Our target is a bacterial TfoX N-terminal domain-containing protein.

Target sequence: MIINREKNEILYNSLISKLPEIERKGKANPYTSLNGHMFSFLDKEGKLGIRMSEDDKAAFENKYNSPPFIQYNAVMRGYVTVPQELLENTSELLPYIKKSIVFIKSLKPKPTSKKK

Starting minibinder: DEEEEGLTEEERRITAKFLRSARKLLEELKEGYKKKESEPFVKAAEELIKKMQKHWKDIGGASSEILRAIIDLEDLIEEIKESQ

The predicted pose of the binder on its target:
């Protein structure tokens, strides 16, 4: 199965539309954030990454055997790569992004990463 | 989260400087776009993106804020170039 960026953006938008507190941002690089923490990102190739807790990431990677989510030659720490088959199944994917949101809400809000 | 706090004090200072520059350039790009006077800001933003990409790699992908800033700048630059 080949990755189709345009199809995957439509699927991503549909997923995010089911999350009433979340606004999708970006155009060529769609993403979501909450409290200053980015937690999902659709890259230019159409691969979707979702940030998770360490435990949820380990479980996800074990279940789907997913590879590291890499951008600009660096592994994005805390992100899993959503396999295409899951991206095409919004009802199955939705609980995972909801878990991501719960995790993000447990983190200290940004944007105060540097005062001075 | 330890990843975002694993940066040295110098890396955090550099990150914050990039983020302030990116926010300022985003504003300048938006204003220049409205006035059809964006070209010098586009060039400055492309230079900043290159520096931020290098920094992103040097810190091992430890700041999603830097990636987000790169993304926001790239999106706006692409929109501006397509409108010309």
């Amino acid at each position: 199965m080949i990755i189709n960026r345009e199809k995957n953006e439509i699927l991503y938008n549909s997923l995010i539309s089911k999350l009433p507190e979340i606004e999708r941002k970006g155009k060529a690089n769609p993403y979501t954030s909450l409290n200053g923490h980015m937690f999902s990102f659709l890259d230019k190739e159409g691969k979707l990454g979702i940030r998770m807790s360490e435990d949820d990431k380990a479980a996800f990677e074990n279940k789907y055997n997913s590879p590291p989510f890499i951008q600009y030659n660096a592994v994005m720490r805390g992100y899993v790569t959503v396999p295409q088959e899951l991206l095409e199944n919004t009802s199955e994917l939705l609980p995972y992004i909801k878990k991501s949101i719960v995790f993000i809400k447990s983190l200290k809000p940004k944007p105060t990463s540097k005062k001075k | 989260d330890e990843e975002e706090e694993g940066l040295t004090e110098e890396e955090r200072r550099i990150t914050a400087k990039f983020l302030r520059s990116a926010r300022k350039l985003l504003e300048e790009l938006k204003e220049g776009y409205k006035k059809k006077e964006s070209e010098p800001f586009v060039k400055a933003a492309e230079e900043l993106i290159k520096k931020m990409q290098k920094h992103w790699k040097d810190i091992g992908g430890a700041s999603s804020e830097i990636l987000r800033a790169i993304i926001d700048l790239e999106d706006l630059i692409e929109e501006i170039k397509e409108s010309q």

Every structure and binding effect here is computed; nothing has been measured.

## Variant 1: Glu74Gln

We begin in binder helix 3, where Glu74 forms a salt bridge with target Lys44 and a hydrogen bond with Tyr72. Relative to the parent sequence, our best design so far, Glu74Gln makes the predicted interaction neither stronger nor weaker. Glutamine keeps the hydrogen bond, and binder Glu78 takes over the salt bridge, perhaps compensating. We keep Glu74.

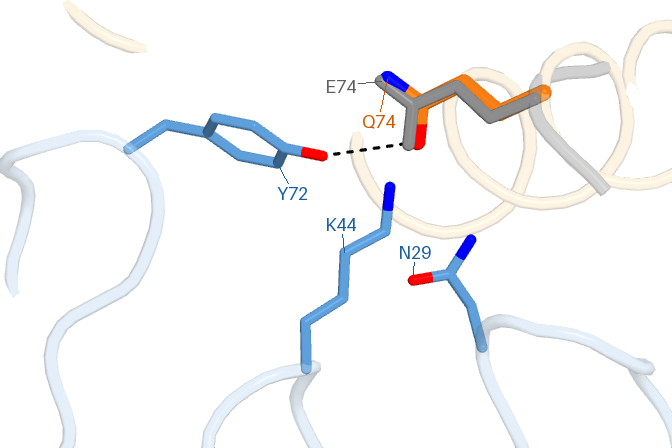
Glu74Gln, with the old side chain gray, the new one orange, and target Asn29, Lys44 and Tyr72 blue. Only one of the repeated predictions is pictured each time, with dashes for its possible hydrogen bonds; the text counts only contacts that most of the models share.

## Variant 2: Ser64Leu and Glu65Thr

Binder loop residue Ser64 rests on target Met38, while Glu65, in helix 3, pairs with target Lys110. Given Ser64Leu and Glu65Thr, we expect the variant to surpass the parent sequence in binding. Leucine lies against target Arg51 and Tyr79, and threonine only grazes Lys110. Added packing may outweigh the lost salt bridge, but we cannot credit either substitution alone. Both carry forward.

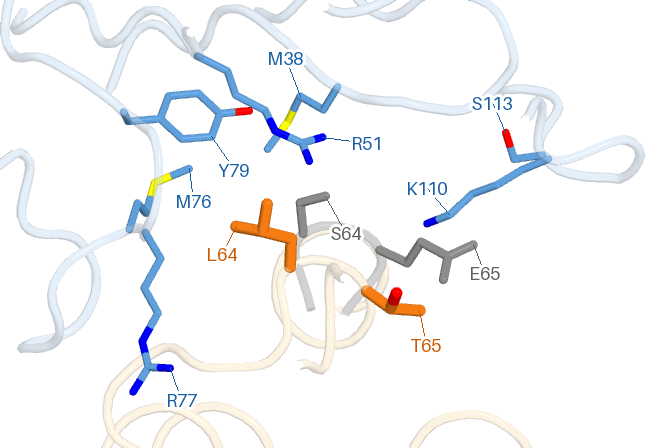
Ser64Leu and Glu65Thr, with target Met38, Arg51, Tyr79 and Lys110.

## Variant 3: Leu67Phe

Leu67, in binder helix 3, touches target Tyr72 and Met76. The Leu67Phe variant is predicted to bind much more strongly. Notice that the ring keeps both partners and also reaches target Met38, Phe41 and Gln71, apparently filling a largely hydrophobic pocket more completely. This becomes our parent sequence.

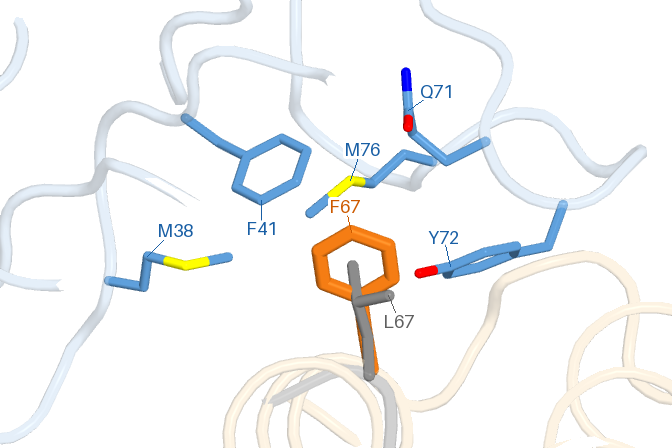
Leu67Phe among target Met38, Phe41, Gln71, Tyr72 and Met76.

## Variant 4: Glu3Arg

In the binder's N-terminal loop, Glu3 hydrogen-bonds to target His37 and forms salt bridges with Arg51 and Lys110. Compared with the parent sequence, Glu3Arg leaves the modelled interaction about as strong. Arginine finds no lasting partner, while the backbone of binder Gly60 gains a hydrogen bond to target Arg77. Perhaps salt bridges from a flexible tail contribute little. Glu3 stays.

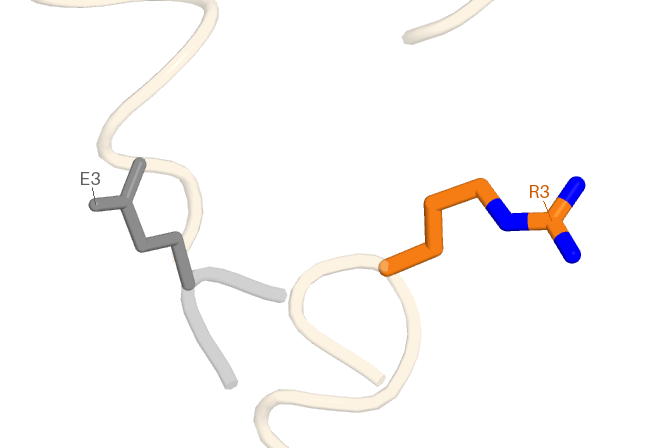
Glu3Arg, with the old binder overlaid on the new pose and no target residue near enough to draw.

## Variant 5: Asp1His

At the binder's very tip, Asp1 has no stable contact with the target. With Asp1His, the variant is expected to equal the parent sequence. Histidine is equally unattached, which probably explains why. We leave Asp1 alone.

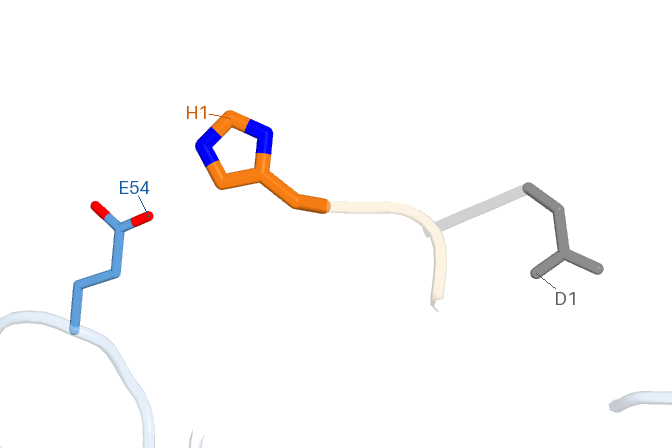
Asp1His and target Glu54, with the old binder overlaid on the new pose.

## Variant 6: Gly61Leu

Gly61, in the loop before binder helix 3, brushes the target from Ala74 to Arg77. The Gly61Leu variant is predicted to bind far less strongly. Leucine makes no persistent contact. The loop may need glycine's small size or backbone freedom to lie here, and we retain it.

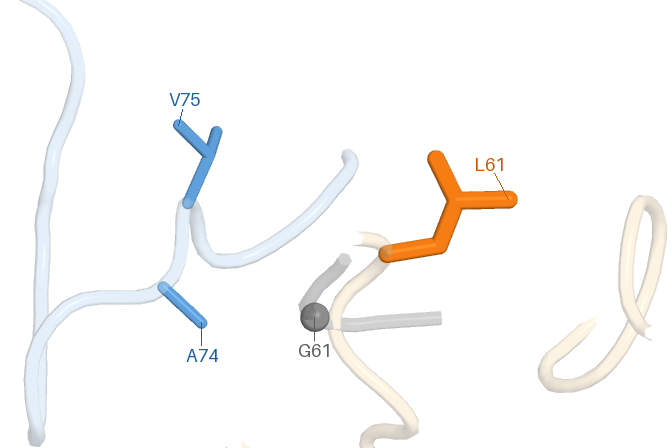
Gly61Leu beside target Ala74 and Val75.

## Variant 7: Phe67Tyr

Back to binder Phe67, surrounded by target Met38, Phe41, Gln71, Tyr72 and Met76. Relative to the parent sequence, Phe67Tyr makes the computed interaction much weaker. Yet tyrosine keeps those neighbours and adds a hydrogen bond to Gln71. Burying its hydroxyl plausibly costs more than that bond repays. Phenylalanine stays.

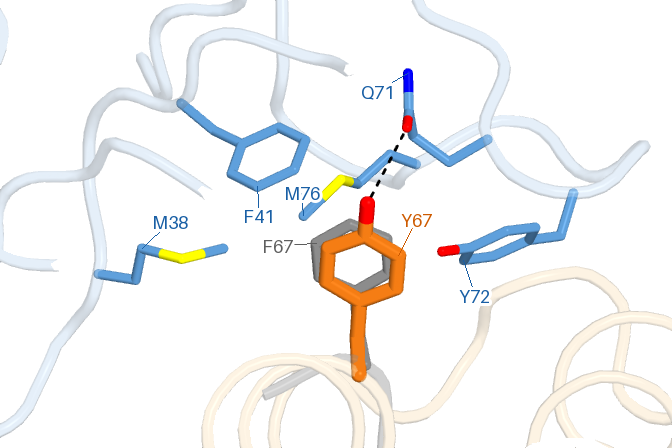
Phe67Tyr among target Met38, Phe41, Gln71, Tyr72 and Met76.

## Variant 8: Leu64Phe

Binder loop residue Leu64 now touches target Arg51, Met76 and Tyr79. Given Leu64Phe, we expect binding to match the parent sequence. The ring also reaches target Arg77, but binder Trp56 loses its hydrogen bond to the backbone of target Gln71. These and other shifts may cancel, and we keep leucine.

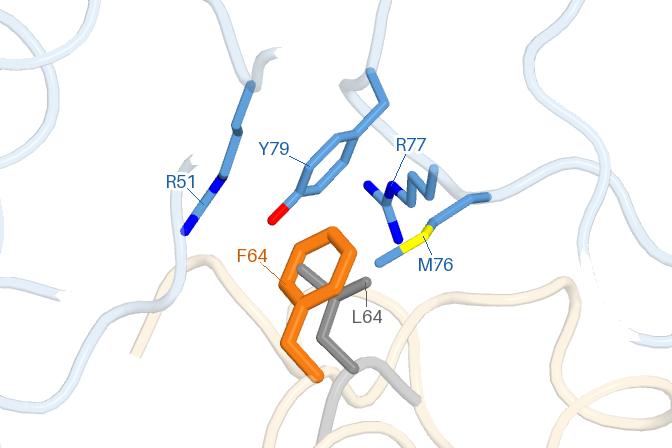
Leu64Phe with target Arg51, Met76, Arg77 and Tyr79.

## Variant 9: Ile71Tyr

Ile71, in binder helix 3, sits against target Asn29, Tyr31 and Phe41. The Ile71Tyr variant is predicted to bind about as strongly. Tyrosine adds packing with target Pro30 and Met38, and hydrogen bonds to the backbone of Pro30 and Leu42. However, binder Asp75 loses a hydrogen bond to target Asn29, possibly offsetting the gain. We keep isoleucine.

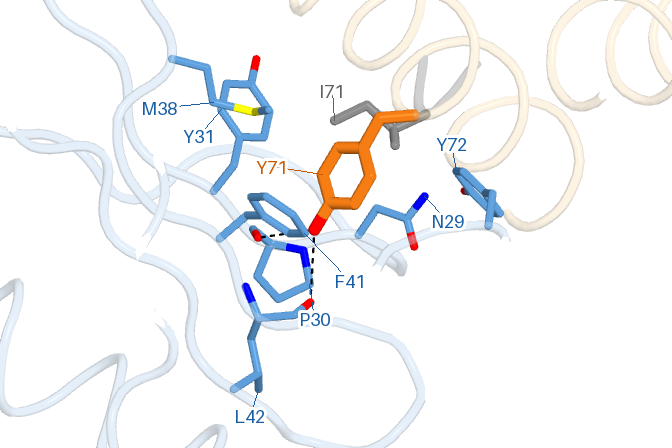
Ile71Tyr with target Asn29, Pro30, Tyr31, Met38, Phe41 and Leu42.

## Variant 10: Glu78Arg

Further along that helix, Glu78 leans on target Ala28. Against the parent sequence, Glu78Arg leaves predicted binding essentially unchanged. Arginine touches the same alanine, a contact that presumably cares little about charge. Glutamate remains.

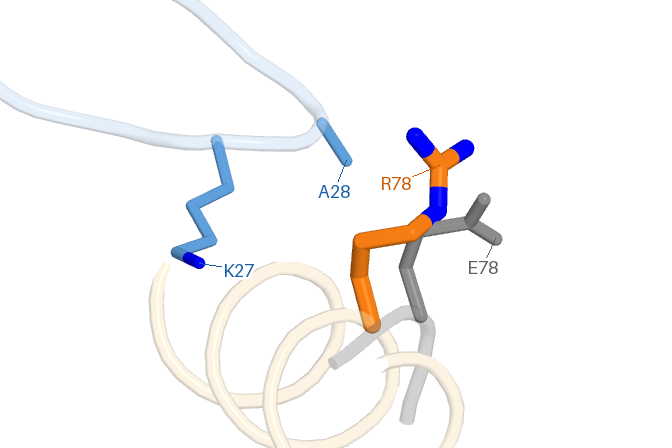
Glu78Arg beside target Lys27 and Ala28.

## Variant 11: Arg68Pro

Arg68, early in binder helix 3, lies against target Tyr31 and hydrogen-bonds to it. With Arg68Pro, the variant is expected to outdo the parent sequence in binding. Proline contacts target Met38 instead, and the binder's tail shifts, with Glu2 and Glu3 replacing Glu5 in backbone hydrogen bonds to target Arg77. Proline often disrupts helices, but near a helix's start it may be tolerated and offer a compact nonpolar surface. We adopt it.

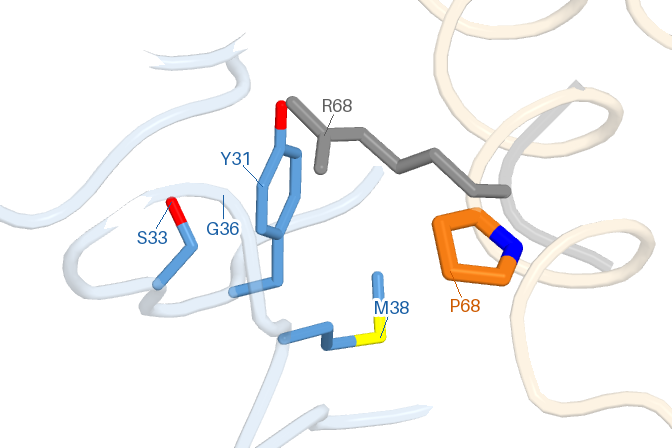
Arg68Pro with target Tyr31, Ser33, Gly36 and Met38.

## Variant 12: Ser38Tyr and Glu78Lys

Ser38, in binder helix 2, has no regular target partner. Binder Glu78 still touches target Ala28, but now also hydrogen-bonds to Asn29 and pairs with Lys44. The variant with Ser38Tyr and Glu78Lys is predicted to bind much less strongly. Tyrosine does not engage the target, and lysine keeps only Ala28. Lost polar contacts and repulsion from Lys44 are plausible causes, but arginine was tolerated in the earlier parent sequence, and Tyr38 could disturb the binder itself. We take neither substitution.

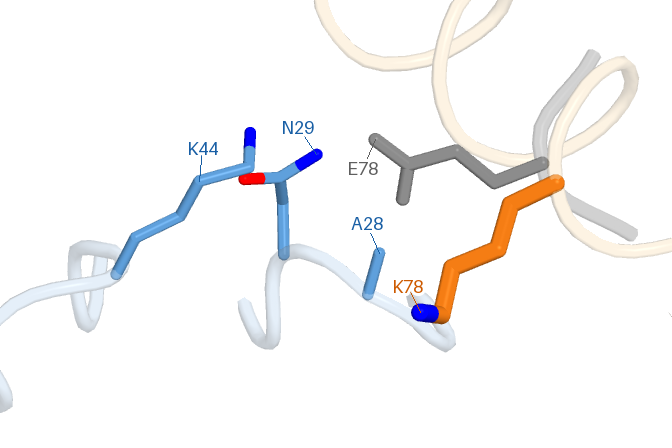
Glu78Lys with target Ala28, Asn29 and Lys44.

## Variant 13: Gln53Ile

Gln53, in binder helix 2, rests against target Tyr72. Relative to the parent sequence, Gln53Ile neither strengthens nor weakens the modelled interaction. Isoleucine meets the same ring, as does binder Lys57 now, suggesting that either side chain supplies adequate packing. Gln53 stays.

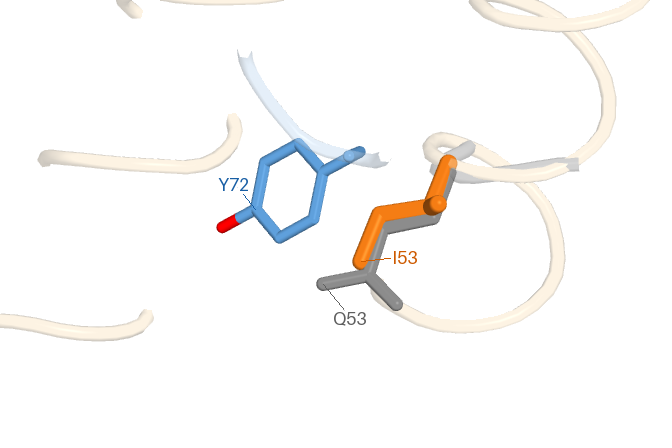
Gln53Ile beside target Tyr72.

## Variant 14: Asp72Phe

In binder helix 3, Asp72 hydrogen-bonds to target Tyr31. Given Asp72Phe, we expect binding to fall far short of the parent sequence. Phenylalanine touches target Tyr31, Lys115 and Lys116, but the hydrogen bond disappears, and binder Ile71 loses contact with Tyr31. That tyrosine seems to want a polar partner here, so we keep aspartate.

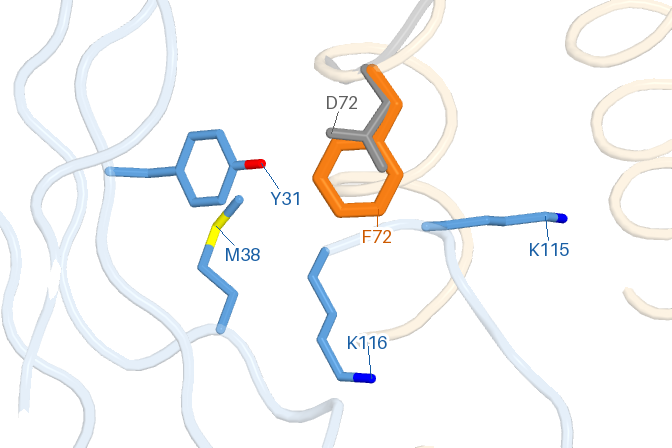
Asp72Phe with target Tyr31, Met38, Lys115 and Lys116.

## Variant 15: Ile70Tyr

Nearby in the same helix, Ile70 contacts target Tyr72. The Ile70Tyr variant is predicted to bind far more weakly. That contact survives, but hydrogen bonds vanish between binder Gly61 and target Arg77, and between binder Asp75 and target Asn29. The bulkier ring may push the binder out of position. We retain isoleucine.

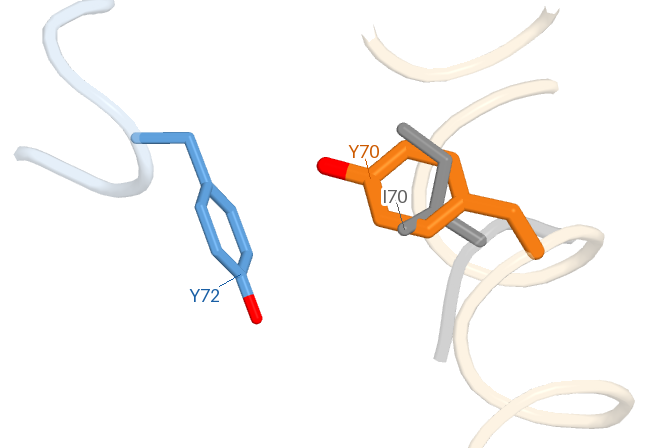
Ile70Tyr beside target Tyr72.

## Variant 16: Lys57Gln

Lys57, in binder helix 2, touches target Asn73. Compared with the parent sequence, Lys57Gln leaves the computed interaction about level. Glutamine instead hydrogen-bonds to the backbone of target Tyr72, apparently an even trade. Lysine remains.

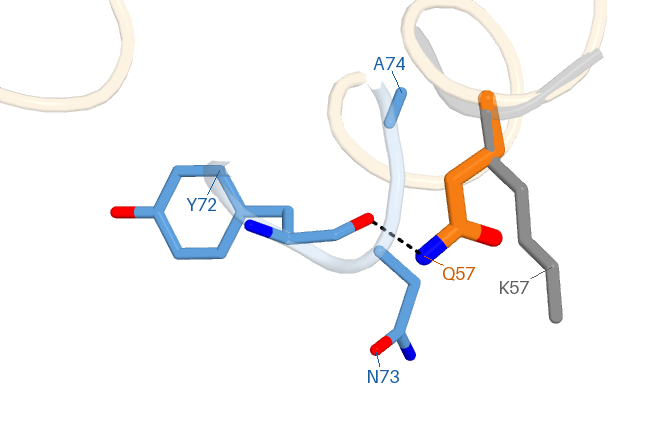
Lys57Gln with target Tyr72, Asn73 and Ala74.

## Variant 17: Gly61Ala and Phe67Leu

Binder loop residue Gly61 now shares a backbone hydrogen bond with target Arg77, while Phe67 fills its pocket from helix 3. With Gly61Ala and Phe67Leu, binding is expected to fall well below that of the parent sequence. Alanine touches target Ala74 but loses the backbone bond, and leucine no longer reaches target Gln71. Earlier variants suggest both could hurt, though we cannot divide the blame. Neither is kept.

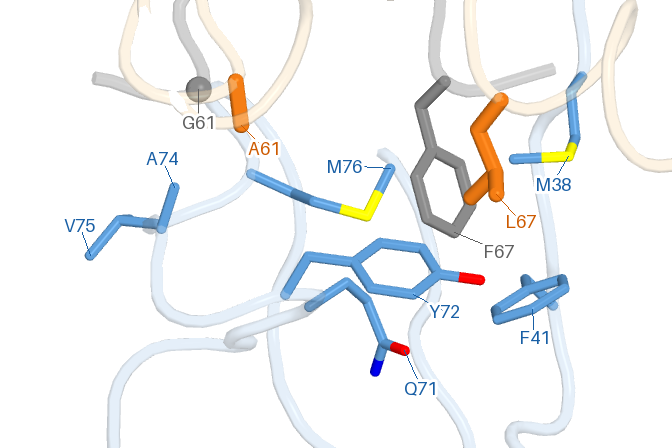
Gly61Ala and Phe67Leu with target Met38, Phe41, Gln71, Tyr72, Ala74 and Met76.

## What this target wants

Our best design is variant 11, carrying Ser64Leu, Glu65Thr, Leu67Phe and Arg68Pro. It is predicted to bind far better than the starting design, with a confidently modelled interface.

Final sequence: DEEEEGLTEEERRITAKFLRSARKLLEELKEGYKKKESEPFVKAAEELIKKMQKHWKDIGGASLTIFPAIIDLEDLIEEIKESQ

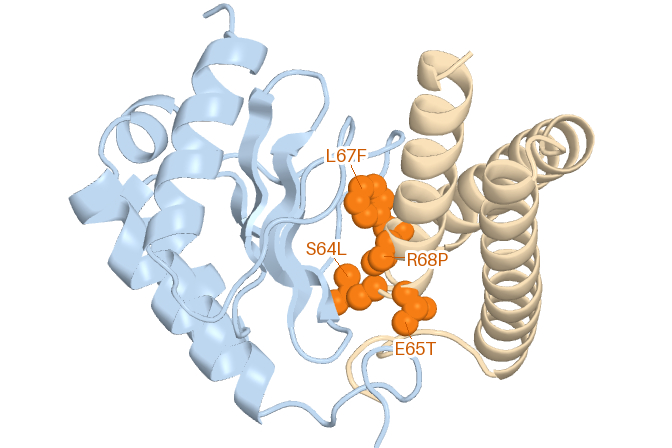
The final complex, with the target pale blue, the binder pale orange, and side chains changed from the start as orange spheres.

So what do the predictions favor? At the centre, they favor phenylalanine at binder position 67, among target Met38, Phe41, Gln71, Tyr72 and Met76. Around it they favor nonpolar binder residues: leucine or phenylalanine at 64, tested only alongside Thr65, proline at 68, and isoleucine at 70. Position 71 accepts isoleucine or tyrosine.

At the edges, they favor keeping binder Gly61 against target Arg77, and binder Asp72 bonded to target Tyr31. Binder Glu78 may help where it reaches target Lys44. Binder Trp56 and Asp75 also make extensive contacts, though neither was varied, while the substitutions at 1, 3, 53, 57 and 74 change little.

The predictions disfavor tyrosine or leucine at binder position 67, bulk at 61, tyrosine at 70, and phenylalanine at 72. Extra contacts alone are not enough: they favor side chains that fit the hydrophobic centre while preserving the key hydrogen bonds around it.